Q: The target is a bacterial hydrogenase maturation protease: MAMGDTLILGLGNPLRGDDGLGPAVVEWLRRQGLPPGTVVIDGGTGGLDLVLTMMGYRRVLIVDAAELGRAPGAWACFRPDLARVETMEAAFSMHQAGLAEALALGAALRVLPEEVVIFGVQPAQTGWAPGLSAEVQAVVPVVGQEILRTLASSPQVGGRDRYETGSEYGEDSDHR
The starting binder is an antibody Fv: VH: QVQLQESGPGLVAPSQSLSITCTVSGFSRTRYLINWVRQPPGKGLEWLGMIAAGGITSYNSALKSRLSISKDNSKSQVFLKMNSLHTDDTARYYCARYLRLDRVYWGQGTTLTVSS VL: DIVLTQSPASLSASVGETVTITCRASGNIGQYFAWYQQKQGKSPQLLVYSASNLVDGVPSRFSGSGSGTQYSLKINSLQPEDFGSYYCQHSYVLSSTFGGGTKLEIK

Structure prediction before any mutation:
């Protein structure tokens, strides 16, 4: 029985507007044909418990709302430096307040996946009202397709993918 | 395949110290969480503590003053030490590896009897 | 520290019956809640994780439910191989707690 290799983890509260982006991408992905060894989980608004959720996978792809300082629906893909996870929160604000702490704890425990990739999407609004803004709703399949592309890419043993995009709704970066 | 095997002294006098070894096959030196659990005869499970790959430990607060968990990665071993033994410490002692939420592997356990 | 109060402590039932075991937490806990089965002389075996997800290979007659402070394990159409002890568990990254257990005896 093969163990799951990749976890896709969507974060956020669907009752708080664009904070529901992560769960929406999870739902979108569940309608797709996923490679064997791929697990998709709605991680809710979980805090330090996310360490347990991420354990045992080789790679985790995280989807969350993030303050990027860009137009609503813009998105970025990046790989945090696990030795310096606290600087991730300083450089921009992930909407799930406990994610950086969970990554920091998991790194200190040395139980995180070897590869951590974060897809952050700029929200328009996160007030108490269900439903995504038009800008964020439009990006759900875009981020979902980028996740599928990332899954289909050949992960380099012992290396990191480096890429970037110039689109208004997305960009990638690799940081060592 | 992940397998765990506990080994210990079997019988110890009160006030002495216990050392139990958990030997883990398939041990990943970079990613693990090993828990220690005991079960007195005819009673329930009691969590004792844990050690993570990074060396961080945590203990049951009621027992913390008597417990120490350590590891030797070169031998794929984790150790439970308990001081100042009482007859109430008579139990089967297990190590368990939490690989992920749906995959927890337990050893068969080793029995400790604390008696004069 | 979270205390898990499991009930009943023991339960006798006939093959084919449906039984429910409950576990109450002293404070709110998340979805990192599990159920274990332990047969006499054996190590515990994980049945349910994250409150309601069955481990692969566990028969579908087992189901877990609950949230907040109230959790249940239900066994439909009890089979002879289901007798033994059952434990609820809450796990956090740096700690774990078990309920007191339920002995399930088949009449």
């Amino acid at each position: 029985m093969a163990m799951g290799d990749t976890l896709i983890l969507g974060l956020g509260n669907p009752l708080r507007g664009d904070d529901g982006l992560g769960p929406a991408v999870v739902e979108w992905l569940r309608r797709q044909g996923l490679p064997p060894g791929t697990v998709v989980i709605d991680g809710g608004t979980g805090g330090l418990d996310l360490v347990l959720t991420m354990m045992g996978y080789r790679r985790v792809l995280i989807v969350d709302a993030a303050e990027l300082g860009r137009a609503p629906g813009a998105w970025a893909c990046f790989r945090p430096d696990l030795a310096r996870v606290e600087t991730m929160e300083a450089a921009f604000s992930m909407h799930q307040a406990g994610l950086a702490e969970a990554l920091a704890l998991g790194a200190a425990l040395r139980v995180l996946p070897e590869e951590v990739v974060i897809f952050g999407v700029q929200p328009a609004q996160t007030g108490w009202a269900p439903g995504l803004s038009a800008e964020v709703q439009a990006v759900v399949p875009v981020v979902g397709q980028e996740i599928l592309r990332t899954l289909a890419s050949s992960p380099q043993v012992g290396g990191r993918d480096r890429y970037e995009t110039g689109s208004e709704y997305g960009e990638d970066s690799d940081h060592r | 395949q992940v397998q765990l095997q506990e080994s210990g002294p079997g019988l110890v006098a009160p006030s002495q110290s216990l050392s139990i070894t958990c030997t883990v096959s398939g041990f990943s030196r970079t990613r693990y969480l090993i828990n220690w659990v005991r079960q007195p005869p005819g009673k329930g499970l009691e969590w004792l503590g844990m050690i993570a790959a990074g060396g961080i430990t945590s203990y049951n607060s009621a027992l913390k003053s008597r417990l120490s968990i350590s590891k030797d990665n070169s031998k794929s071993q984790v150790f439970l030490k308990m001081n100042s033994l009482h007859t109430d410490d008579t139990a089967r002692y297990y190590c368990a590896r939490y690989l992920r939420l749906d995959r927890v592997y337990w050893g068969q356990g080793t029995t400790l009897t604390v008696s004069s | 520290d979270i205390v898990l109060t499991q009930s009943p402590a023991s339960l006798s039932a006939s093959v084919g019956e449906t039984v429910t075991i409950t576990c109450r937490a002293s404070g709110n806990i998340g979805q990192y809640f599990a159920w274990y089965q332990q047969k006499q002389g054996k190590s515990p075996q994980l049945l349910v994780y994250s409150a309601s997800n069955l481990v692969d290979g566990v028969p579908s007659r087992f189901s877990g439910s609950g949230s907040g402070t109230q959790y249940s394990l239900k066994i439909n159409s009890l089979q002879p191989e289901d007798f033994g002890s059952y434990y609820c568990q809450h796990s956090y990254v740096l700690s774990s707690t078990f309920g007191g257990g339920t002995k399930l005896e088949i009449k």
How does it sit?

A: Every structure and binding outcome here is predicted, and none is measured. HC and LC mark the binder's heavy and light chains, each numbered sequentially, and unmarked residues are the target's.

LC Tyr32, LC Val93 and HC Leu101 meet the helix around Leu52. HC Ala52 and HC Ile56 lie against Leu109 on another helix, and HC Gly54 hydrogen-bonds to that leucine, backbone to backbone. Among the target's loops, HC Arg100 rests on Gly56 and Tyr57, while HC Arg31 forms a salt bridge with Glu114.

Q: Does LC tyrosine 32 to glutamate improve complementarity?

A: No, predicted binding is about unchanged, so the start remains the template, the design each mutation is made on. Glutamate still touches Leu52, but loses the hydrogen bonds to Thr53 and the Asp49 backbone and puts like charge near Asp49. The contacts don't explain why this is tolerated.

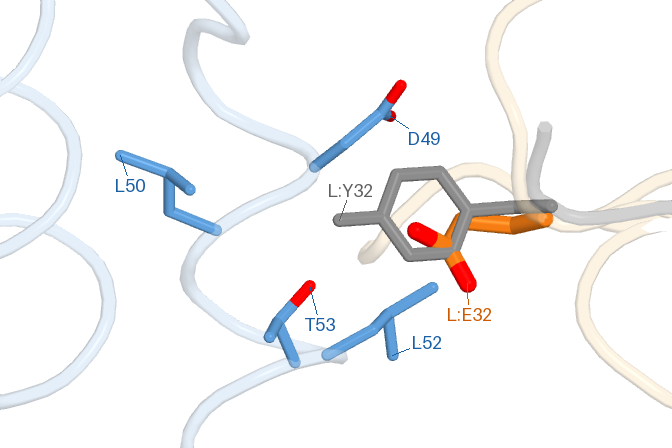
LC tyrosine 32 to glutamate beside Asp49, Leu52 and Thr53, with the old side chain gray, the new one orange and target residues blue. In every panel, a dashed line is a polar contact in that particular model; the discussion ignores those that don't recur across predictions.

Q: Does HC isoleucine 56 to leucine undermine what the template does well?

A: Yes, modelled binding weakens. Isoleucine touches Ala108 and Leu109, whereas leucine reaches only Leu109. The two are equal in size, so the position of the branch probably matters.

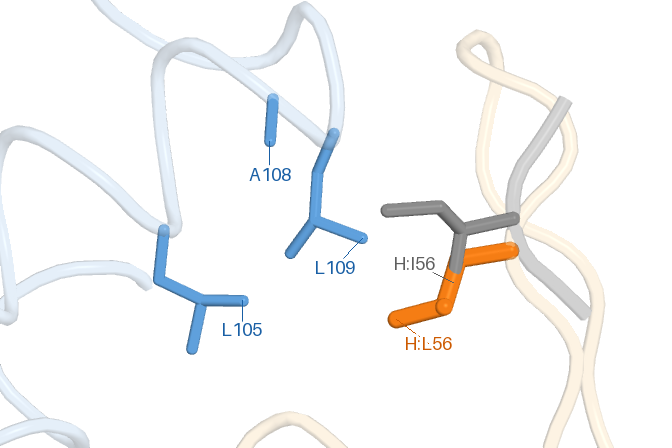
HC isoleucine 56 to leucine beside Ala108 and Leu109.

Q: How does HC alanine 52 to methionine rank against the template?

A: Far below it in predicted binding. Alanine sits against Leu109, and with methionine the binder has no reliable placement. There is probably room only for a small side chain.

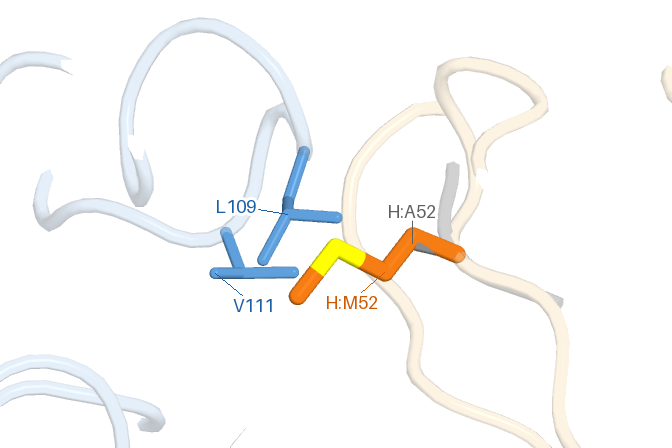
HC alanine 52 to methionine, laid onto the template's pose, near Leu109 and Val111.

Q: Is binding lost with HC arginine 29 to serine plus LC tyrosine 92 to glycine?

A: No, it is predicted to improve, and this design becomes the template. Neither residue at HC 29 makes lasting target contact. LC Tyr92 leaned on Asp49, while glycine only grazes Asp49 and Leu52. Nearby, LC Val93 gains contact with Leu48 and LC Leu94 with Leu105, though LC Tyr32 leaves Leu52. Removing the ring may let the loop settle onto these leucines, but neither mutation can be credited alone.

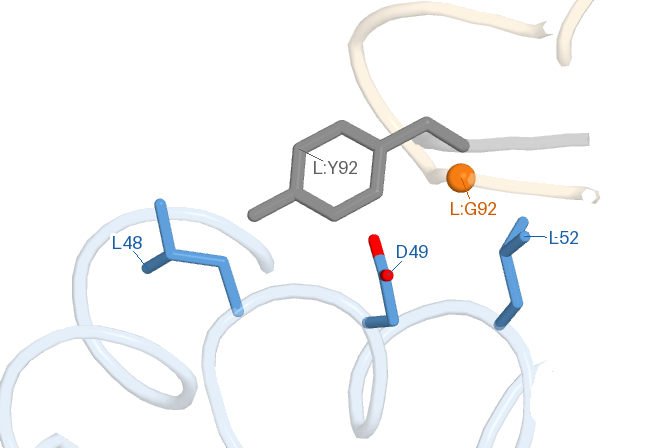
LC tyrosine 92 to glycine beside Leu48, Asp49 and Leu52.

Q: With LC valine 93 to histidine, is the complex more or less stable?

A: Much less stable, by prediction. Valine nestles among Leu48, Val51 and Leu52, its backbone hydrogen-bonded to Asp49. The histidine design finds no convincing pose, suggesting that a larger, polar ring fits this hydrophobic patch poorly.

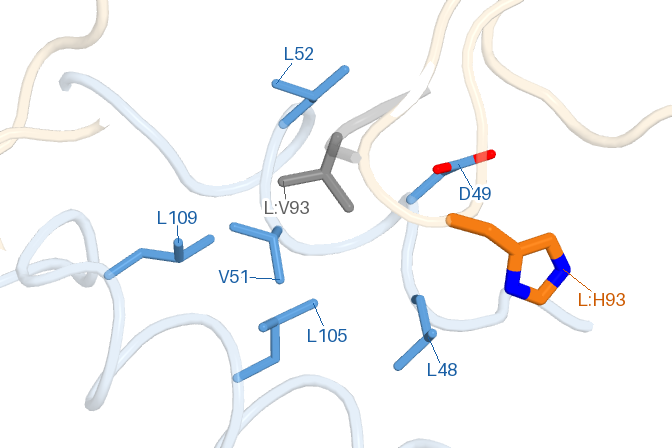
LC valine 93 to histidine, laid onto the template's pose, near Leu48, Val51 and Leu52.

Q: Does HC glycine 54 to histidine with HC leucine 99 to isoleucine improve the fit?

A: No, computed binding worsens. Histidine touches and hydrogen-bonds to Arg110, but glycine's backbone bond to Leu109 is gone. Either residue at HC 99 just brushes Met55 and Gly56. The visible change is at HC 54, though both mutations could contribute.

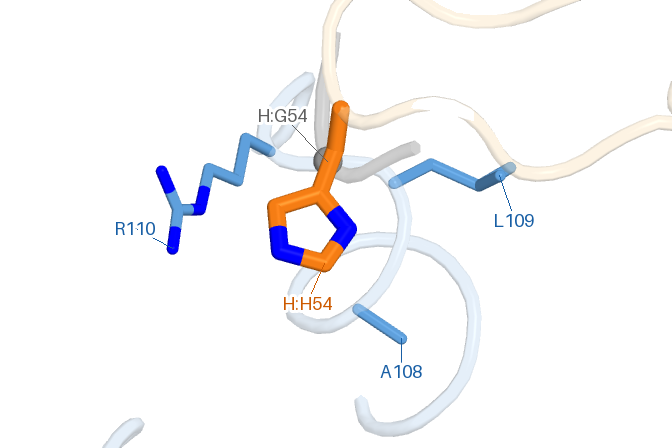
HC glycine 54 to histidine beside Leu109 and Arg110.

Q: Does HC glycine 54 to arginine undercut the template?

A: Yes, predicted binding falls. The backbone bond to Leu109 again disappears, and the new arginine lies against the equally positive Arg110. HC Arg31 also loses its salt bridge to Glu114, although LC Gln31 gains a hydrogen bond to the Asp42 backbone. A bulky side chain may hinder the close approach glycine allows, with repulsion adding to the cost here.

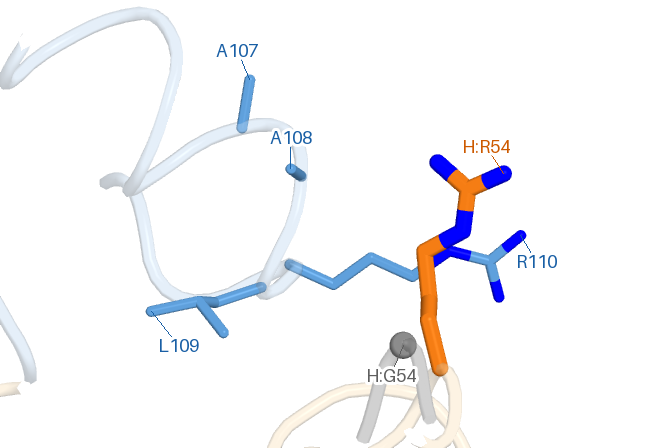
HC glycine 54 to arginine beside Leu109 and Arg110.

Q: Where does HC arginine 103 to lysine rank?

A: About level in predicted binding, so the template stays. Neither side chain holds a steady contact in this background, and the charge is conserved, which may explain the tolerance.

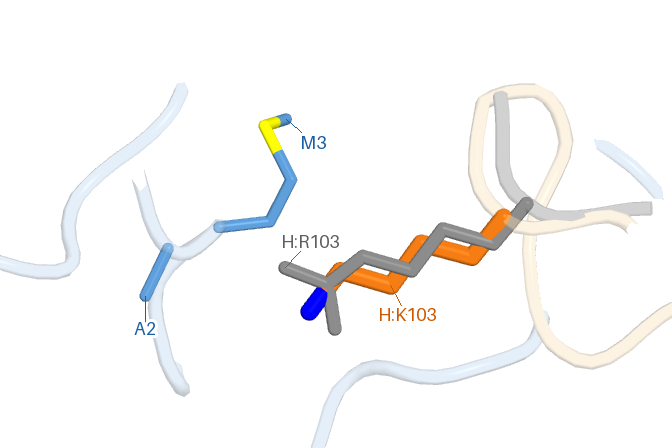
HC arginine 103 to lysine near Ala2 and Met3.

Q: Is binding lost with HC arginine 100 to proline?

A: Yes, modelled binding declines sharply. Arginine lies along Gly56 and Tyr57 and hydrogen-bonds to the Gly4 backbone, whereas the proline design cannot be placed with confidence. Proline lacks that reach, donates no hydrogen bond and may also distort the loop.

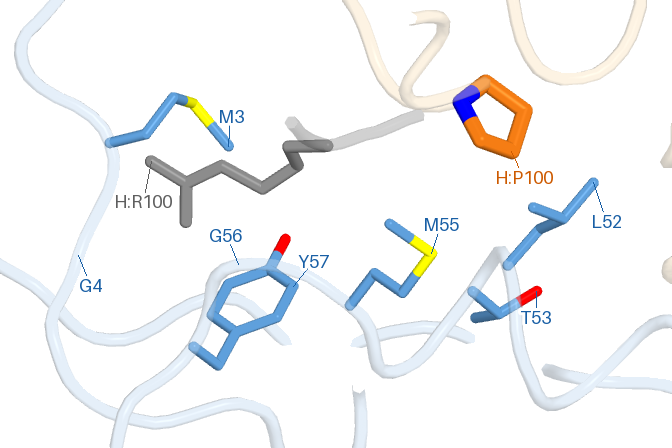
HC arginine 100 to proline, laid onto the template's pose, near Gly4, Gly56 and Tyr57.

Q: Would HC arginine 31 to lysine with HC glycine 54 to tryptophan make the complex more or less stable?

A: The prediction is far less stable. In the template, HC Arg31 touches Val111, hydrogen-bonds to the Leu112 backbone and pairs with Glu114, while HC Gly54 bonds to Leu109. No dependable pose emerges after the mutations. Lysine offers less scope for hydrogen bonding and tryptophan may crowd the interface, but their effects can't be separated.

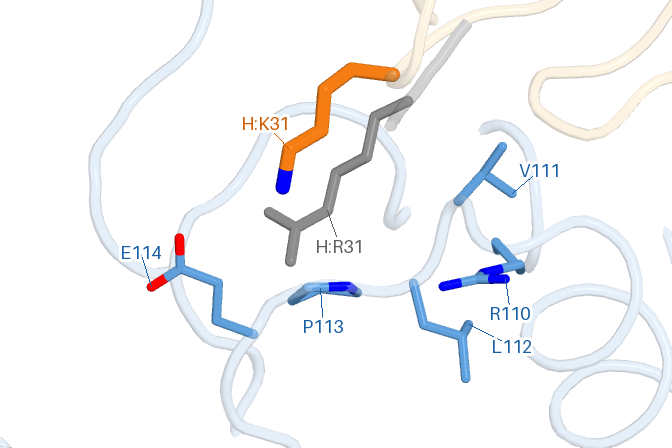
HC arginine 31 to lysine near Val111, Leu112 and Glu114.

Q: Does HC leucine 99 to tyrosine with HC arginine 100 to leucine improve complementarity?

A: No, predicted binding is much worse, and the binder shifts. HC Leu99 skimmed Met55 and Gly56, while tyrosine rests on Leu52. Leucine at HC 100 keeps none of arginine's hold on Gly4, Gly56 and Tyr57. That loss fits the proline result, though the tyrosine may share the blame.

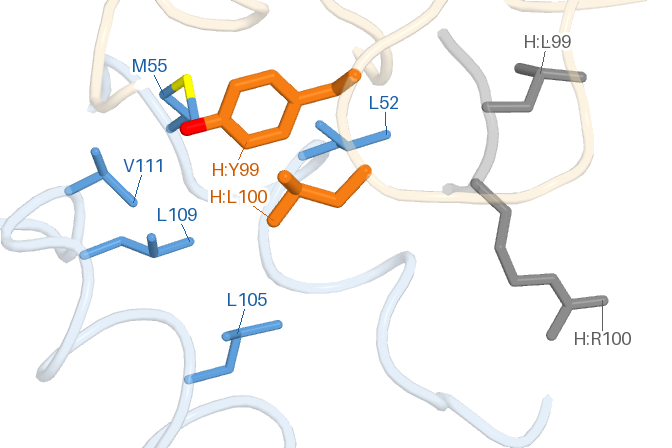
HC leucine 99 to tyrosine and HC arginine 100 to leucine near Leu52 and Met55, with the old binder laid onto the new pose.

Q: Does LC valine 93 to threonine undermine the template?

A: No, it keeps pace in the predictions, but isn't carried forward. Threonine retains the Val51 contact and the backbone bond to Asp49. It trades packing against Leu48 and Leu52 for contact with Leu105 and hydrogen bonds to Asp49 and the Leu48 backbone. It is shaped like valine, and its hydroxyl plausibly compensates for the lost packing.

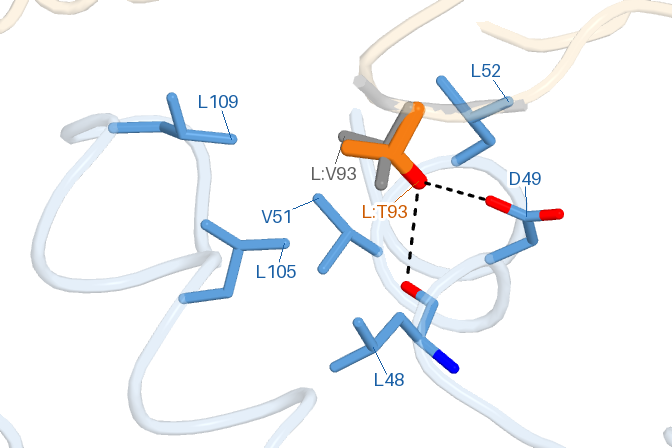
LC valine 93 to threonine beside Leu48, Asp49, Val51 and Leu105.

Q: How does LC valine 93 to methionine rank?

A: Below the template in computed binding. Methionine keeps Val51, Leu52 and the backbone bond to Asp49, but exchanges Leu48 for Leu109. Taken with histidine and threonine, this suggests that a compact, branched shape matters more here than hydrophobicity alone.

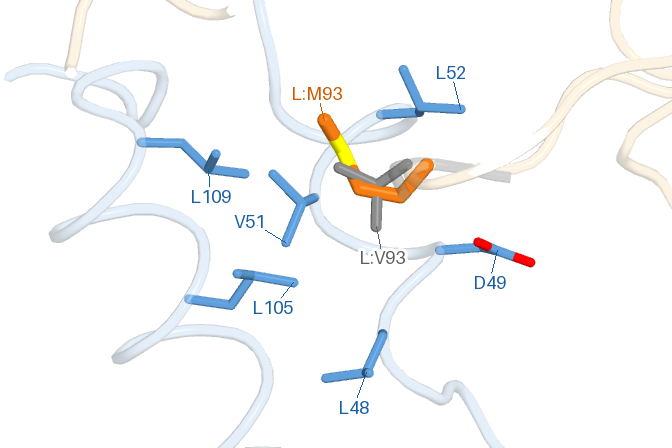
LC valine 93 to methionine beside Leu48, Val51, Leu52 and Leu109.

Q: Is binding lost with HC alanine 53 to leucine plus LC tyrosine 32 to alanine?

A: No, it is predicted to be roughly preserved, and the template stays. HC 53 goes from grazing Leu109 and Arg110 to grazing only Leu109, and LC 32 still touches Asp49. The HC Arg31 salt bridge and the HC Gly54 backbone bond both vanish, so the contacts don't account for the result, and neither bond looks indispensable.

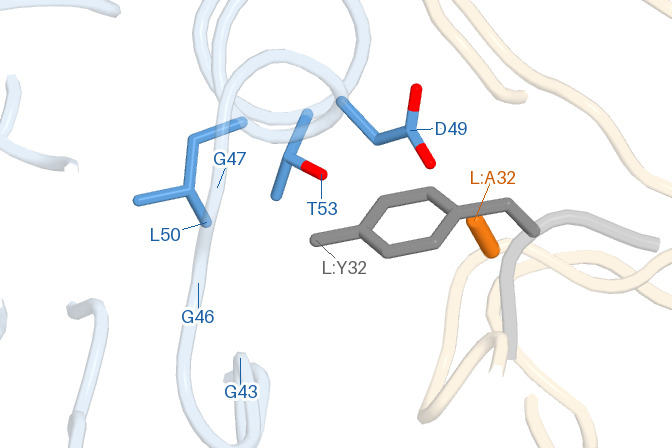
LC tyrosine 32 to alanine near Asp49, Leu50 and Thr53.

Q: With HC tyrosine 98 to methionine, is the complex more or less stable?

A: More stable as modelled, and this design becomes the template. Tyrosine makes only glancing contact with Met55, while methionine lightly touches Leu52 as well, and LC Val93 gains packing against Leu105. A flexible, nonpolar chain may suit this hydrophobic surface, though such light contacts explain the gain only in part.

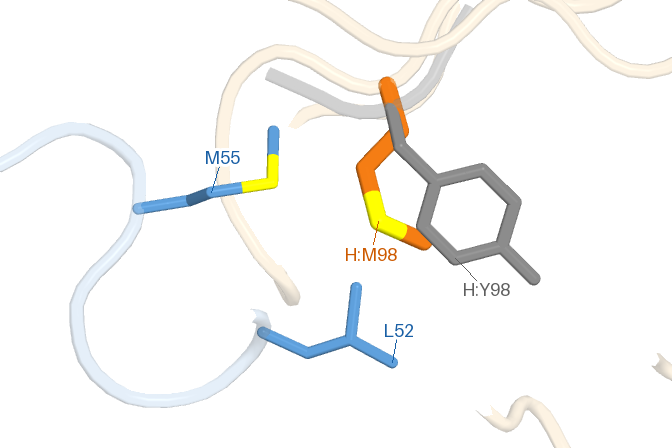
HC tyrosine 98 to methionine beside Leu52 and Met55.

Q: Which design ranks highest overall?

A: That one, predicted to bind far better than the start, with a confidently modelled interface. It carries HC arginine 29 to serine, HC tyrosine 98 to methionine and LC tyrosine 92 to glycine: VH: QVQLQESGPGLVAPSQSLSITCTVSGFSSTRYLINWVRQPPGKGLEWLGMIAAGGITSYNSALKSRLSISKDNSKSQVFLKMNSLHTDDTARYYCARMLRLDRVYWGQGTTLTVSS VL: DIVLTQSPASLSASVGETVTITCRASGNIGQYFAWYQQKQGKSPQLLVYSASNLVDGVPSRFSGSGSGTQYSLKINSLQPEDFGSYYCQHSGVLSSTFGGGTKLEIK

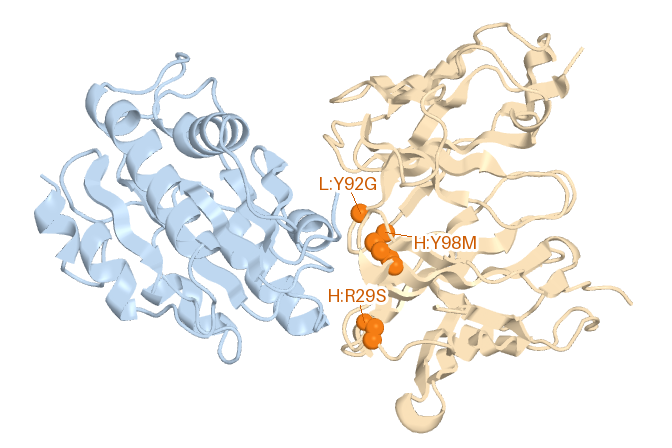
The whole final complex, with the target pale blue, the binder pale orange and side chains that differ from the start as orange spheres.

Q: What does this target want from a binder?

A: The predictions favor compact side chains against its leucine-rich helices: valine or threonine at LC 93, and alanine at HC 52, glycine at HC 54 and isoleucine at HC 56 around Leu109. They favor arginine at HC 100 to reach Gly4, Gly56 and Tyr57, and the best design also keeps HC Arg31 paired with Glu114. Methionine is preferred to tyrosine at HC 98, as is glycine at LC 92 when accompanied by HC Ser29. LC 32, HC 53 and HC 103 appear more forgiving.

They disfavor bulk at HC 52 and HC 54, leucine at HC 56, long or ring-shaped side chains at LC 93, and replacements for HC Arg100 that give up its reach and hydrogen bonding.